# Designing a Minibinder for Guanosine Deaminase

How can a small helical protein grip a surface where greasy side chains lie among charged ones? Burying hydrocarbon is favorable, but stripping water from a charge is costly unless a partner awaits it. This site on guanosine deaminase isoform X1, from seed plants, poses that problem to a 65-residue minibinder.

Target sequence: MASVISCNEKGNHTMCFSAVEDRDFQFLSMAIKEAYNAVESEDGAPFGAVVVCGEEVVVSCHNMGLKQTDPTAHAEVVAIREACKKLERTHLPDCEIYSSCEPCSMCFGAIQLTKFKRLFYGANVESAISAGLEATISNALRGTGVYQKTNIIVDKAYGCLADMAEKVFEDTRAIK

Starting binder: WNEEKFFAKAFRLLKERLRERPDGPERERYEKLFERFMELLAEWLRGRPIDSQAFIDFMKELLSS

Modelled complex:
């Protein structure tokens, strides 16, 4: 049912809205803003991640690959490390992670190790690949069956919020 | 003031007002407000300061009945 609701630019704003819960809008918007901040600050590639437990934001992070000279400092890995440190736990089954873009296989592995109950992401990884972002492992996990083999709920944004997540790559094309 | 909570609340209100509006002038008004909301949100996401007057004007129109 949710898959028939999509945003278009004309006359379908209500349908665009109905695919997105208010809390998902809030937390994914924060991840998208972190993605822009990564580039603006010159910390890393345009990727953001937010860890939420219940209704509370635990951490809001972005890619630190440039600033930390660390190819593994993806937004999700940075967020996981910071959230686990802050909460003093290695497993976060009561928490969700919001990612501005579909996590690569490394980051999804980290998400599985952390035992999040849910992953919610905005942009498709293909969009990052098409933008020439070398931080992305070249294969999408969608369609491989790996999502179905976990207890993690994997959801993606549709409609205008997904479009905004995708637009990050266009807006940050001249990455330094 | 917490801007991301404010944008989330504005999103919720626009969603509710559009959901039950039949075609007509009031629906067209909220559709235009949604476009302005998306413009403001896009600038905020990019880290740009919110134009205070544009935000105030948007909120006044959104909250009017």
């Amino acid at each position: 049912m949710a898959s028939v609701i999509s945003c278009n630019e004309k006359g379908n704003h209500t349908m665009c809205f109905s695919a997105v819960e208010d809390r998902d809008f809030q937390f994914l918007s924060m991840a998208i803003k972190e993605a822009y901040n990564a580039v603006e600050s010159e910390d890393g590639a345009p990727f953001g991640a937010v860890v939420v437990c219940g209704e509370e934001v635990v951490v809001s992070c972005h890619n630190m690959g440039l600033k930390q000279t660390d190819p593994t400092a993806h937004a999700e890995v940075v967020a996981i490390r910071e959230a686990c440190k802050k909460l003093e736990r290695t497993h976060l089954p009561d928490c969700e992670i919001y990612s501005s873009c579909e996590p690569c296989s490394m980051c999804f592995g980290a998400i599985q190790l952390t035992k999040f109950k849910r992953l919610f992401y905005g942009a498709n990884v293909e969009s990052a690949i098409s933008a020439g972002l070398e931080a992305t492992i070249s294969n999408a996990l969608r369609g491989t069956g790996v999502y179905q083999k976990t207890n993690i709920i994997v959801d993606k944004a549709y409609g205008c919020l997904a479009d905004m997540a995708e637009k990050v790559f266009e807006d940050t094309r001249a990455i330094k | 003031w917490n801007e991301e909570k404010f944008f989330a609340k504005a999103f919720r209100l626009l969603k509710e007002r559009l959901r039950e509006r039949p075609d007509g002038p009031e629906r067209e008004r909220y559709e235009k407000l949604f476009e302005r909301f998306m413009e403001l949100l896009a600038e905020w996401l990019r880290g740009r300061p919110i134009d205070s007057q544009a935000f105030i004007d948007f909120m006044k129109e959104l909250l009017s009945s």

All structures and outcomes here are computed, and none has been checked by experiment. Each variant is made from, and compared with, the template, meaning the best design so far.

## 1. W1F

Problem: The binder's Trp1 has no steady target contact. Does a smaller ring matter?

Solution: The mutation is predicted to be neutral, and the template stays. Phe1 finds no lasting partner either.

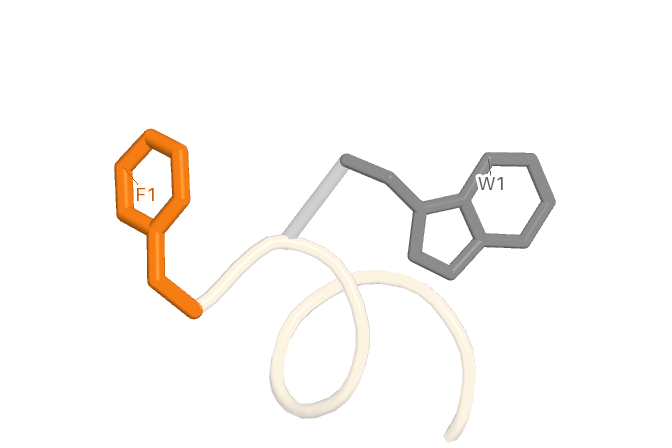
W1F, with the old binder overlaid on the new pose: old side chains are gray, new ones orange, and target residues blue, though none is near enough to draw here. Here and below, any dashes link polar atoms that lie close in one sampled model; some don't hold up in repeat predictions, and the text doesn't count them.

## 2. G47W

Problem: The binder's loop residue Gly47 grazes target Lys33. What does tryptophan do here?

Solution: Computed binding is essentially unchanged, so Gly47 stays. Trp47 lies against target Lys33, Tyr36 and Asn37 and hydrogen-bonds to the Lys33 backbone. These added contacts bring no evident benefit.

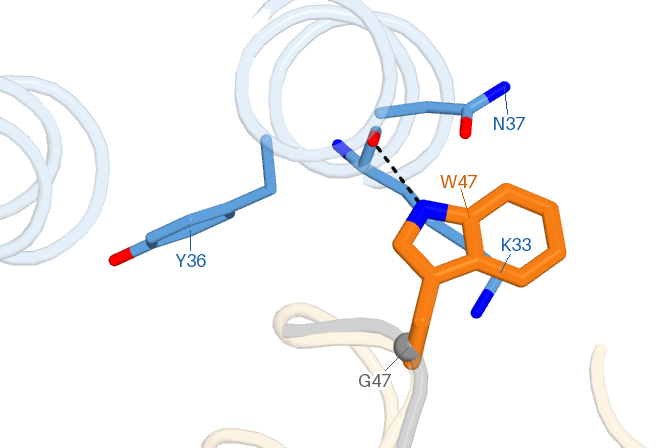
G47W with target Lys33, Tyr36 and Asn37.

## 3. R27K/A42V/R46M

Problem: Binder Arg27 has no steady contact, and Ala42 brushes target Met164. Binder Arg46 rests on target Tyr36 and pairs with Asp171, near the like-charged Lys167. How does this combination fare?

Solution: It ranks worse and is dropped. Met46 touches target Tyr36 and Asp171 but cannot form a salt bridge, Val42 only skims target Lys167, and Lys27 stays clear. Binder Met38 and Leu45 also lose some packing. Either kind of loss could contribute.

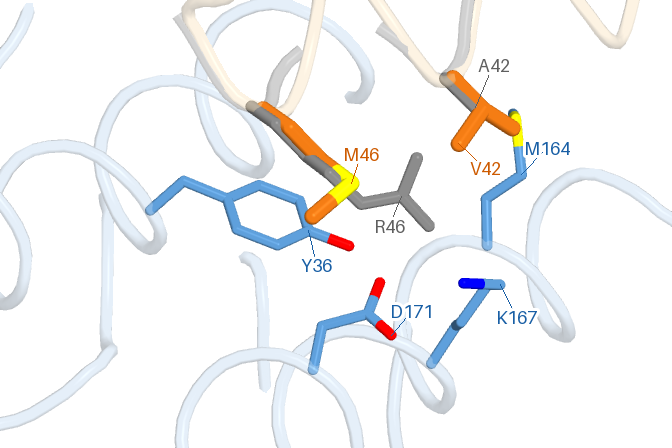
R46M and A42V with target Tyr36, Met164, Lys167 and Asp171.

## 4. E31K

Problem: Binder Glu31 lightly touches target His13. Does reversing its charge matter?

Solution: The variant ranks about level, leaving the template unchanged. Lys31 makes the same glancing contact, suggesting that charge counts for little here.

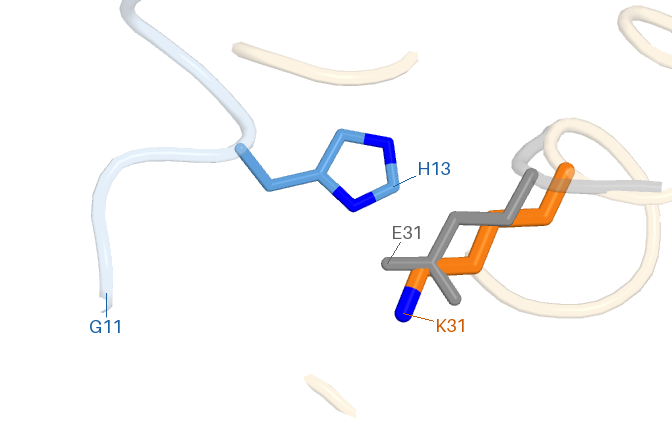
E31K with target Gly11 and His13.

## 5. K15S/L41N/L45Q

Problem: Binder Lys15 meets target Phe17 and forms a salt bridge with Asp22. Binder Leu41 touches target Phe25, while Leu45 nestles among Ser29, Ile32, Lys33, Tyr36 and Met164. What happens with three neutral, polar replacements?

Solution: Computed binding goes down sharply, and the variant is discarded. No reliable pose emerges. Putting amides against greasy surface is a plausible cause, although the mutations cannot be separated.

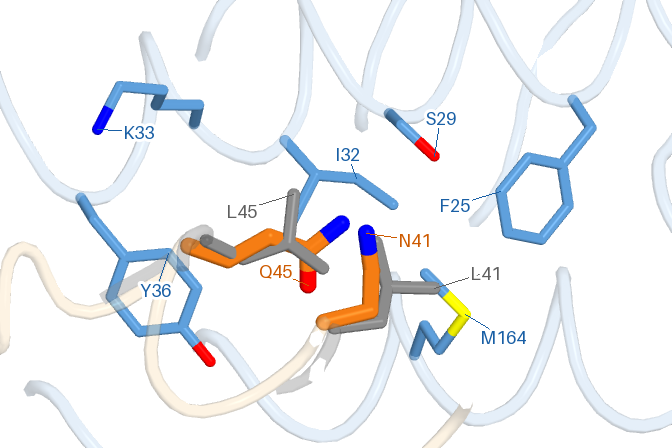
L45Q and L41N with target Phe25, Ser29, Ile32, Lys33, Tyr36 and Met164.

## 6. L45W

Problem: Binder Leu45 has five target neighbors, including Ile32 and Tyr36. How does tryptophan fare among them?

Solution: It is predicted to be severely damaging, so the template stands. The model cannot place the binder with confidence. Tryptophan is hydrophobic too, so its bulk is the likelier problem.

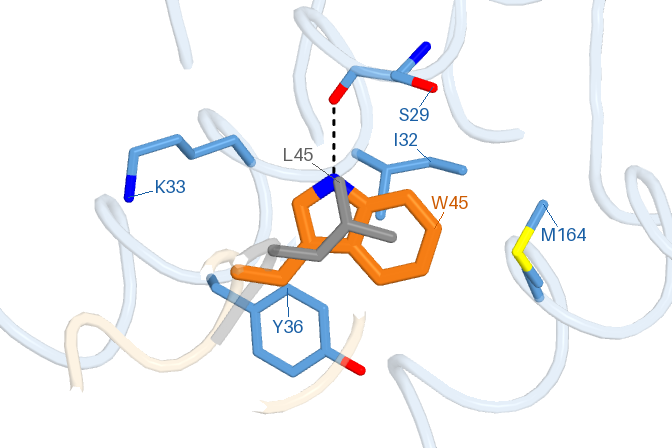
L45W with target Ser29, Ile32, Lys33, Tyr36 and Met164.

## 7. R19K/E31P/L45Q

Problem: Binder Arg19 has no steady contact, Glu31 grazes target His13, and Leu45 fills the space by target Ile32 and Tyr36. What do these substitutions do?

Solution: The variant is less likely to bind, by the model, and is set aside. Its pose is uncertain. Proline may disturb the binder's second helix, and Gln45 again brings an amide to a largely nonpolar spot.

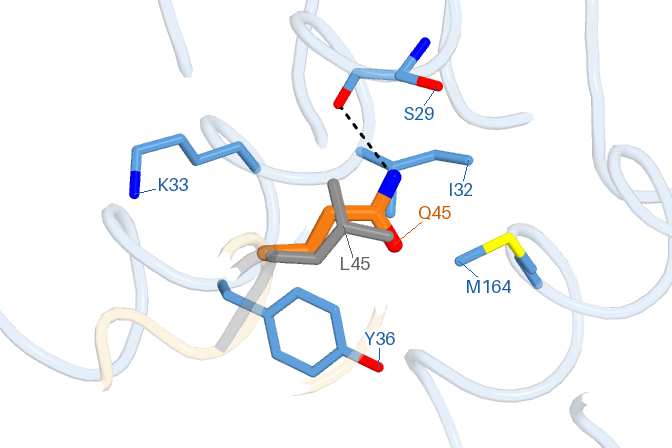
L45Q with target Ser29, Ile32, Lys33, Tyr36 and Met164.

## 8. F37I

Problem: Binder Phe37 lies against target Phe25. Can isoleucine do the same job?

Solution: The swap is predicted to be strongly deleterious, and Phe37 stays. No dependable pose is found. A short, branched side chain probably cannot replace the flat ring, either against the target or within the binder's fold.

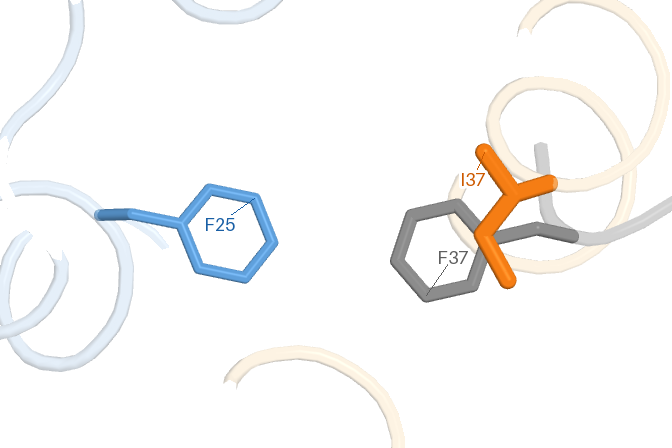
F37I with target Phe25.

## 9. F7Y/R12M/F34N

Problem: Binder Phe7 skims target Phe25, Arg12 pairs with target Asp22, and Phe34 covers target Phe17 and Cys160. What follows from changing all three?

Solution: Computed binding goes down, so the template is kept. In a shifted pose, Tyr7 leans on target Phe25, Met12 touches target Glu21, and Asn34 has no steady partner. Losing a salt bridge and an aromatic contact may outweigh the gains.

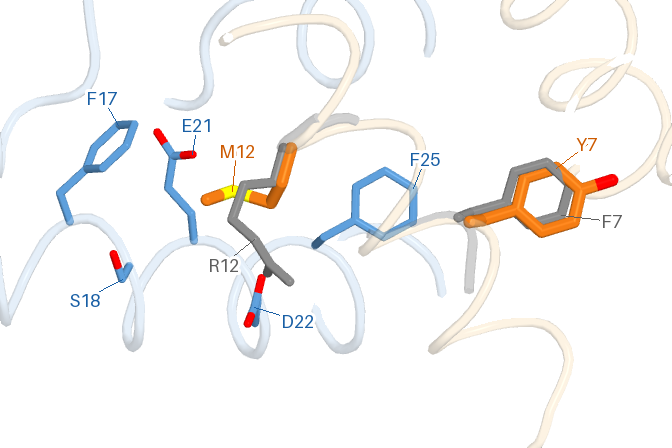
R12M and F7Y, old binder overlaid on the new pose, with target Phe17, Ser18, Glu21, Asp22 and Phe25.

## 10. L41F

Problem: Binder Leu41 packs against target Phe25 alone. What does a ring do in its place?

Solution: This mutation is predicted to be beneficial, and the variant becomes the template. Phe41 keeps target Phe25 and also reaches Ser29, Leu161 and Met164. It appears to fill hydrophobic space between two target helices that leucine leaves open.

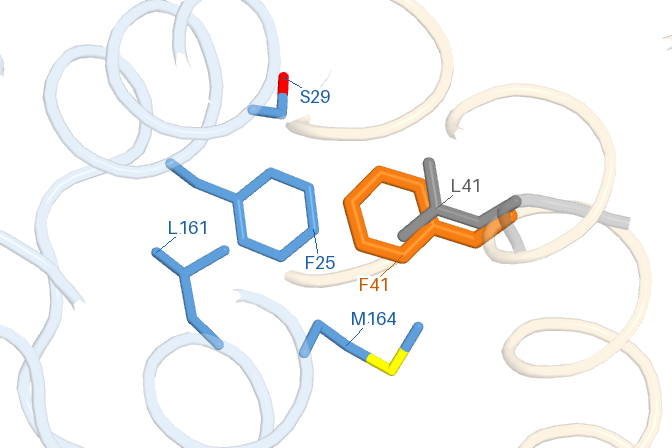
L41F with target Phe25, Ser29, Leu161 and Met164.

## 11. K15Q/R27E/L45A

Problem: Binder Lys15 now rests on target Phe17, Arg27 has no steady contact, and Leu45 retains its neighbors, including target Ile32, Tyr36 and Met164. How does this trio fare?

Solution: It ranks better, and all three mutations enter the template. The pose shifts: Gln15 hydrogen-bonds to the backbone of target Val20, Ala45 touches just target Lys33 and Tyr36, and Glu27 stays clear. Binder Phe11 gains target Val20, Leu161 and Met164. With Phe41 present, a small residue at 45 may let the binder settle differently, but no single mutation can be credited.

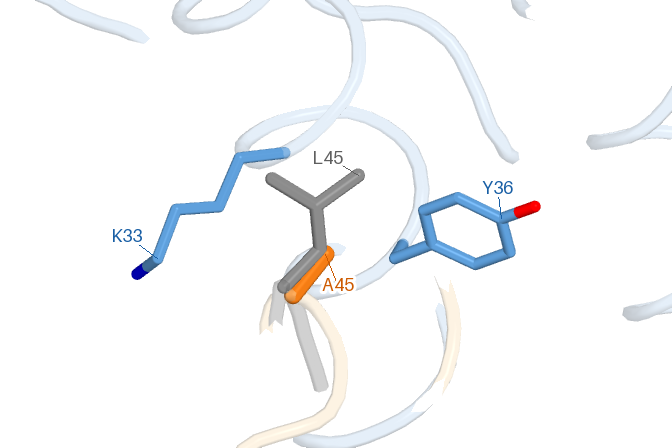
L45A, old binder overlaid on the new pose, with target Lys33 and Tyr36.

## 12. R19K/F34Y/E39G

Problem: Binder Arg19 and Glu39 brush target Ala19 and Lys167, respectively, while Phe34 sits on target Cys160 and Met164. What effect do these mutations have?

Solution: The variant ranks far worse and is not kept. With no trustworthy pose, the cause is open: tyrosine may bury an unpaired hydroxyl, or glycine may loosen the helix.

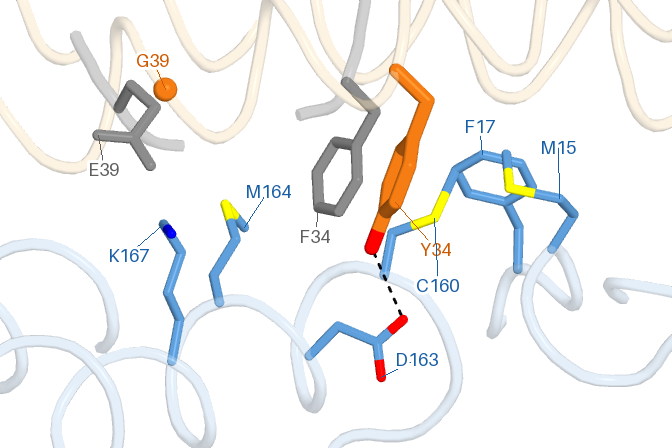
F34Y and E39G with target Met15, Phe17, Cys160, Asp163, Met164 and Lys167.

## 13. L18F

Problem: Binder Leu18 just reaches target Phe17 and Cys160. How does phenylalanine compare?

Solution: Computed binding goes down, and Leu18 remains. The pose moves, leaving Phe18 without a steady target contact. The contacts alone do not explain the drop.

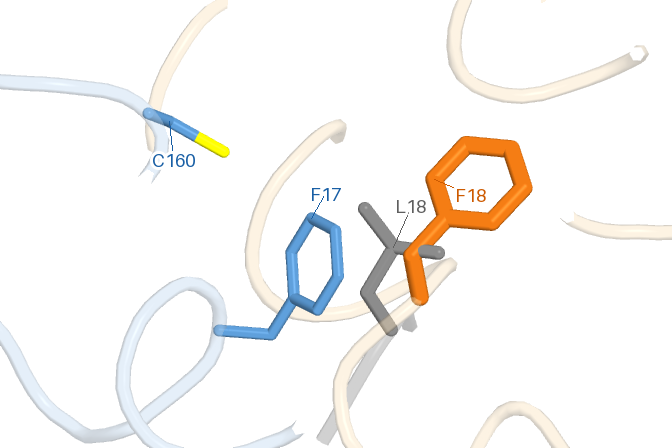
L18F with target Phe17 and Cys160.

## 14. F11R/E31D/R46Y

Problem: Binder Phe11 is surrounded by target Val20, Phe25, Cys160, Leu161 and Met164. Binder Glu31 touches target Met15, and Arg46 meets target Tyr36 and Ile175 while pairing with Glu40. What does replacing them do?

Solution: The variant is much less likely to bind, by the model, and the template holds. No convincing pose results. Burying arginine's charge in a greasy patch is the leading suspect, though the lost salt bridge may also count.

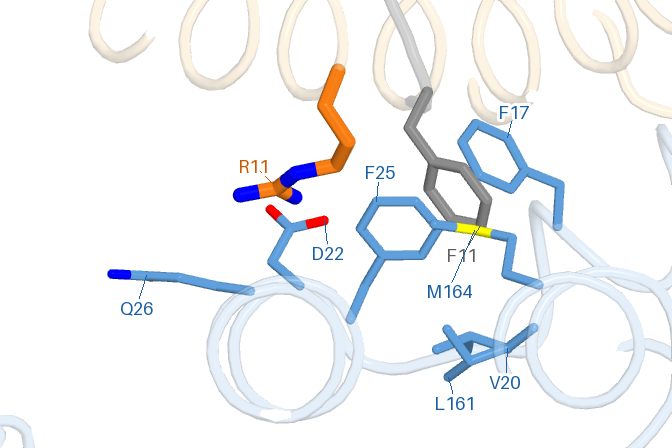
F11R with target Phe17, Val20, Asp22, Phe25, Gln26, Leu161 and Met164.

## 15. A42F

Problem: Binder Ala42 contacts target Tyr36. What happens when its methyl group gains a ring?

Solution: Computed binding goes up, making this the new template. Phe42 spans target Tyr36, Met164 and Lys167, probably covering nonpolar surface beyond alanine's reach. As the pose adjusts, binder Glu4 and Lys5 regain target Gln26, while Phe11 leaves target Leu161 and Met164.

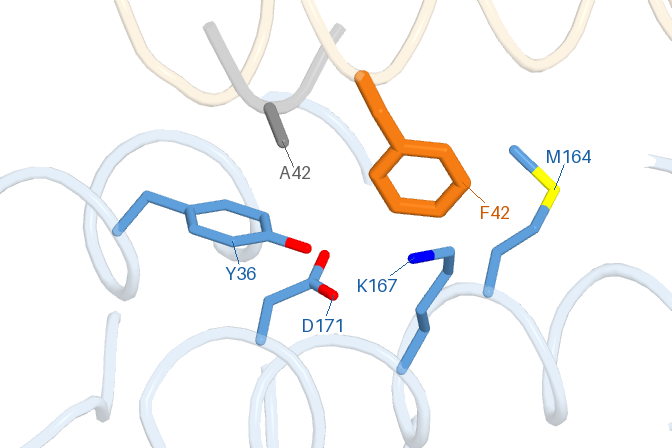
A42F with target Tyr36, Met164, Lys167 and Asp171.

## 16. A8V/E31Q/M38L

Problem: Binder Ala8 touches target Asp22 and Phe25, Glu31 grazes target His13, and Met38 lies on target Val4 and Met164. Do these substitutions matter?

Solution: They are predicted to be tolerated, without advantage, and are not adopted. Val8 adds target Gln26 as binder Glu4 and Lys5 lose it, Leu38 keeps only target Met164, and Gln31 has no steady partner. Gains and losses may cancel.

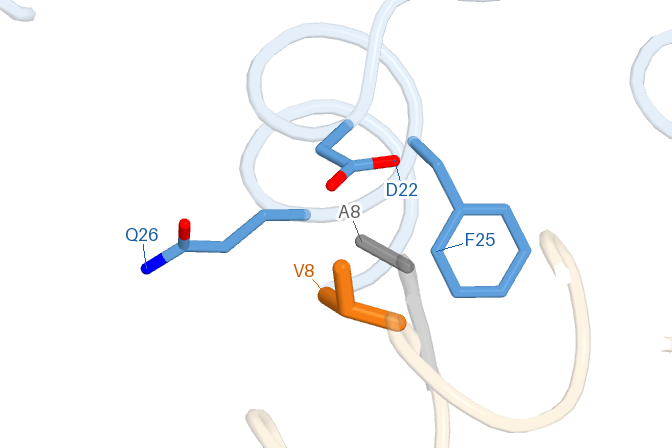
A8V with target Asp22, Phe25 and Gln26.

## What this target wants

The best design is variant 15, carrying K15Q/R27E/L41F/A42F/L45A. It ranks far better than the start, with a confidently predicted interface.

Final binder: WNEEKFFAKAFRLLQERLRERPDGPEEERYEKLFERFMELFFEWARGRPIDSQAFIDFMKELLSS

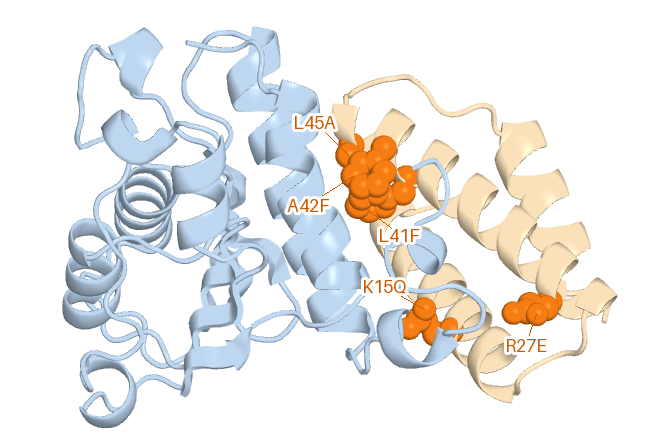
The final complex, with the target pale blue, the binder pale orange, and side chains that differ from the start as orange spheres.

The predictions favor an aromatic center. Binder Phe11, Phe37 and Phe41 gather around target Phe25, Phe34 covers target Val4 and Cys160, and Phe42 bridges target Tyr36 and Met164. Single mutations support phenylalanine at 37, 41 and 42; the case for 11 and 34 rests on combined changes.

Around this center, the modelled interface pairs binder Arg12 with target Asp22. Binder Gln15, now reaching target Ser18, hydrogen-bonds to the backbone, as the backbone of binder Trp44 does with target Lys33. Binder position 45 suits a modest nonpolar residue, with alanine accepted alongside Phe41.

The predictions argue against tryptophan at binder position 45, isoleucine at 37 and phenylalanine at 18. Less directly, they discourage polar or charged groups at 11, 34, 41 and 45, and proline or glycine within the second helix. Added bulk is favored where it fills the hydrophobic stretch between target Phe25, Tyr36 and Met164.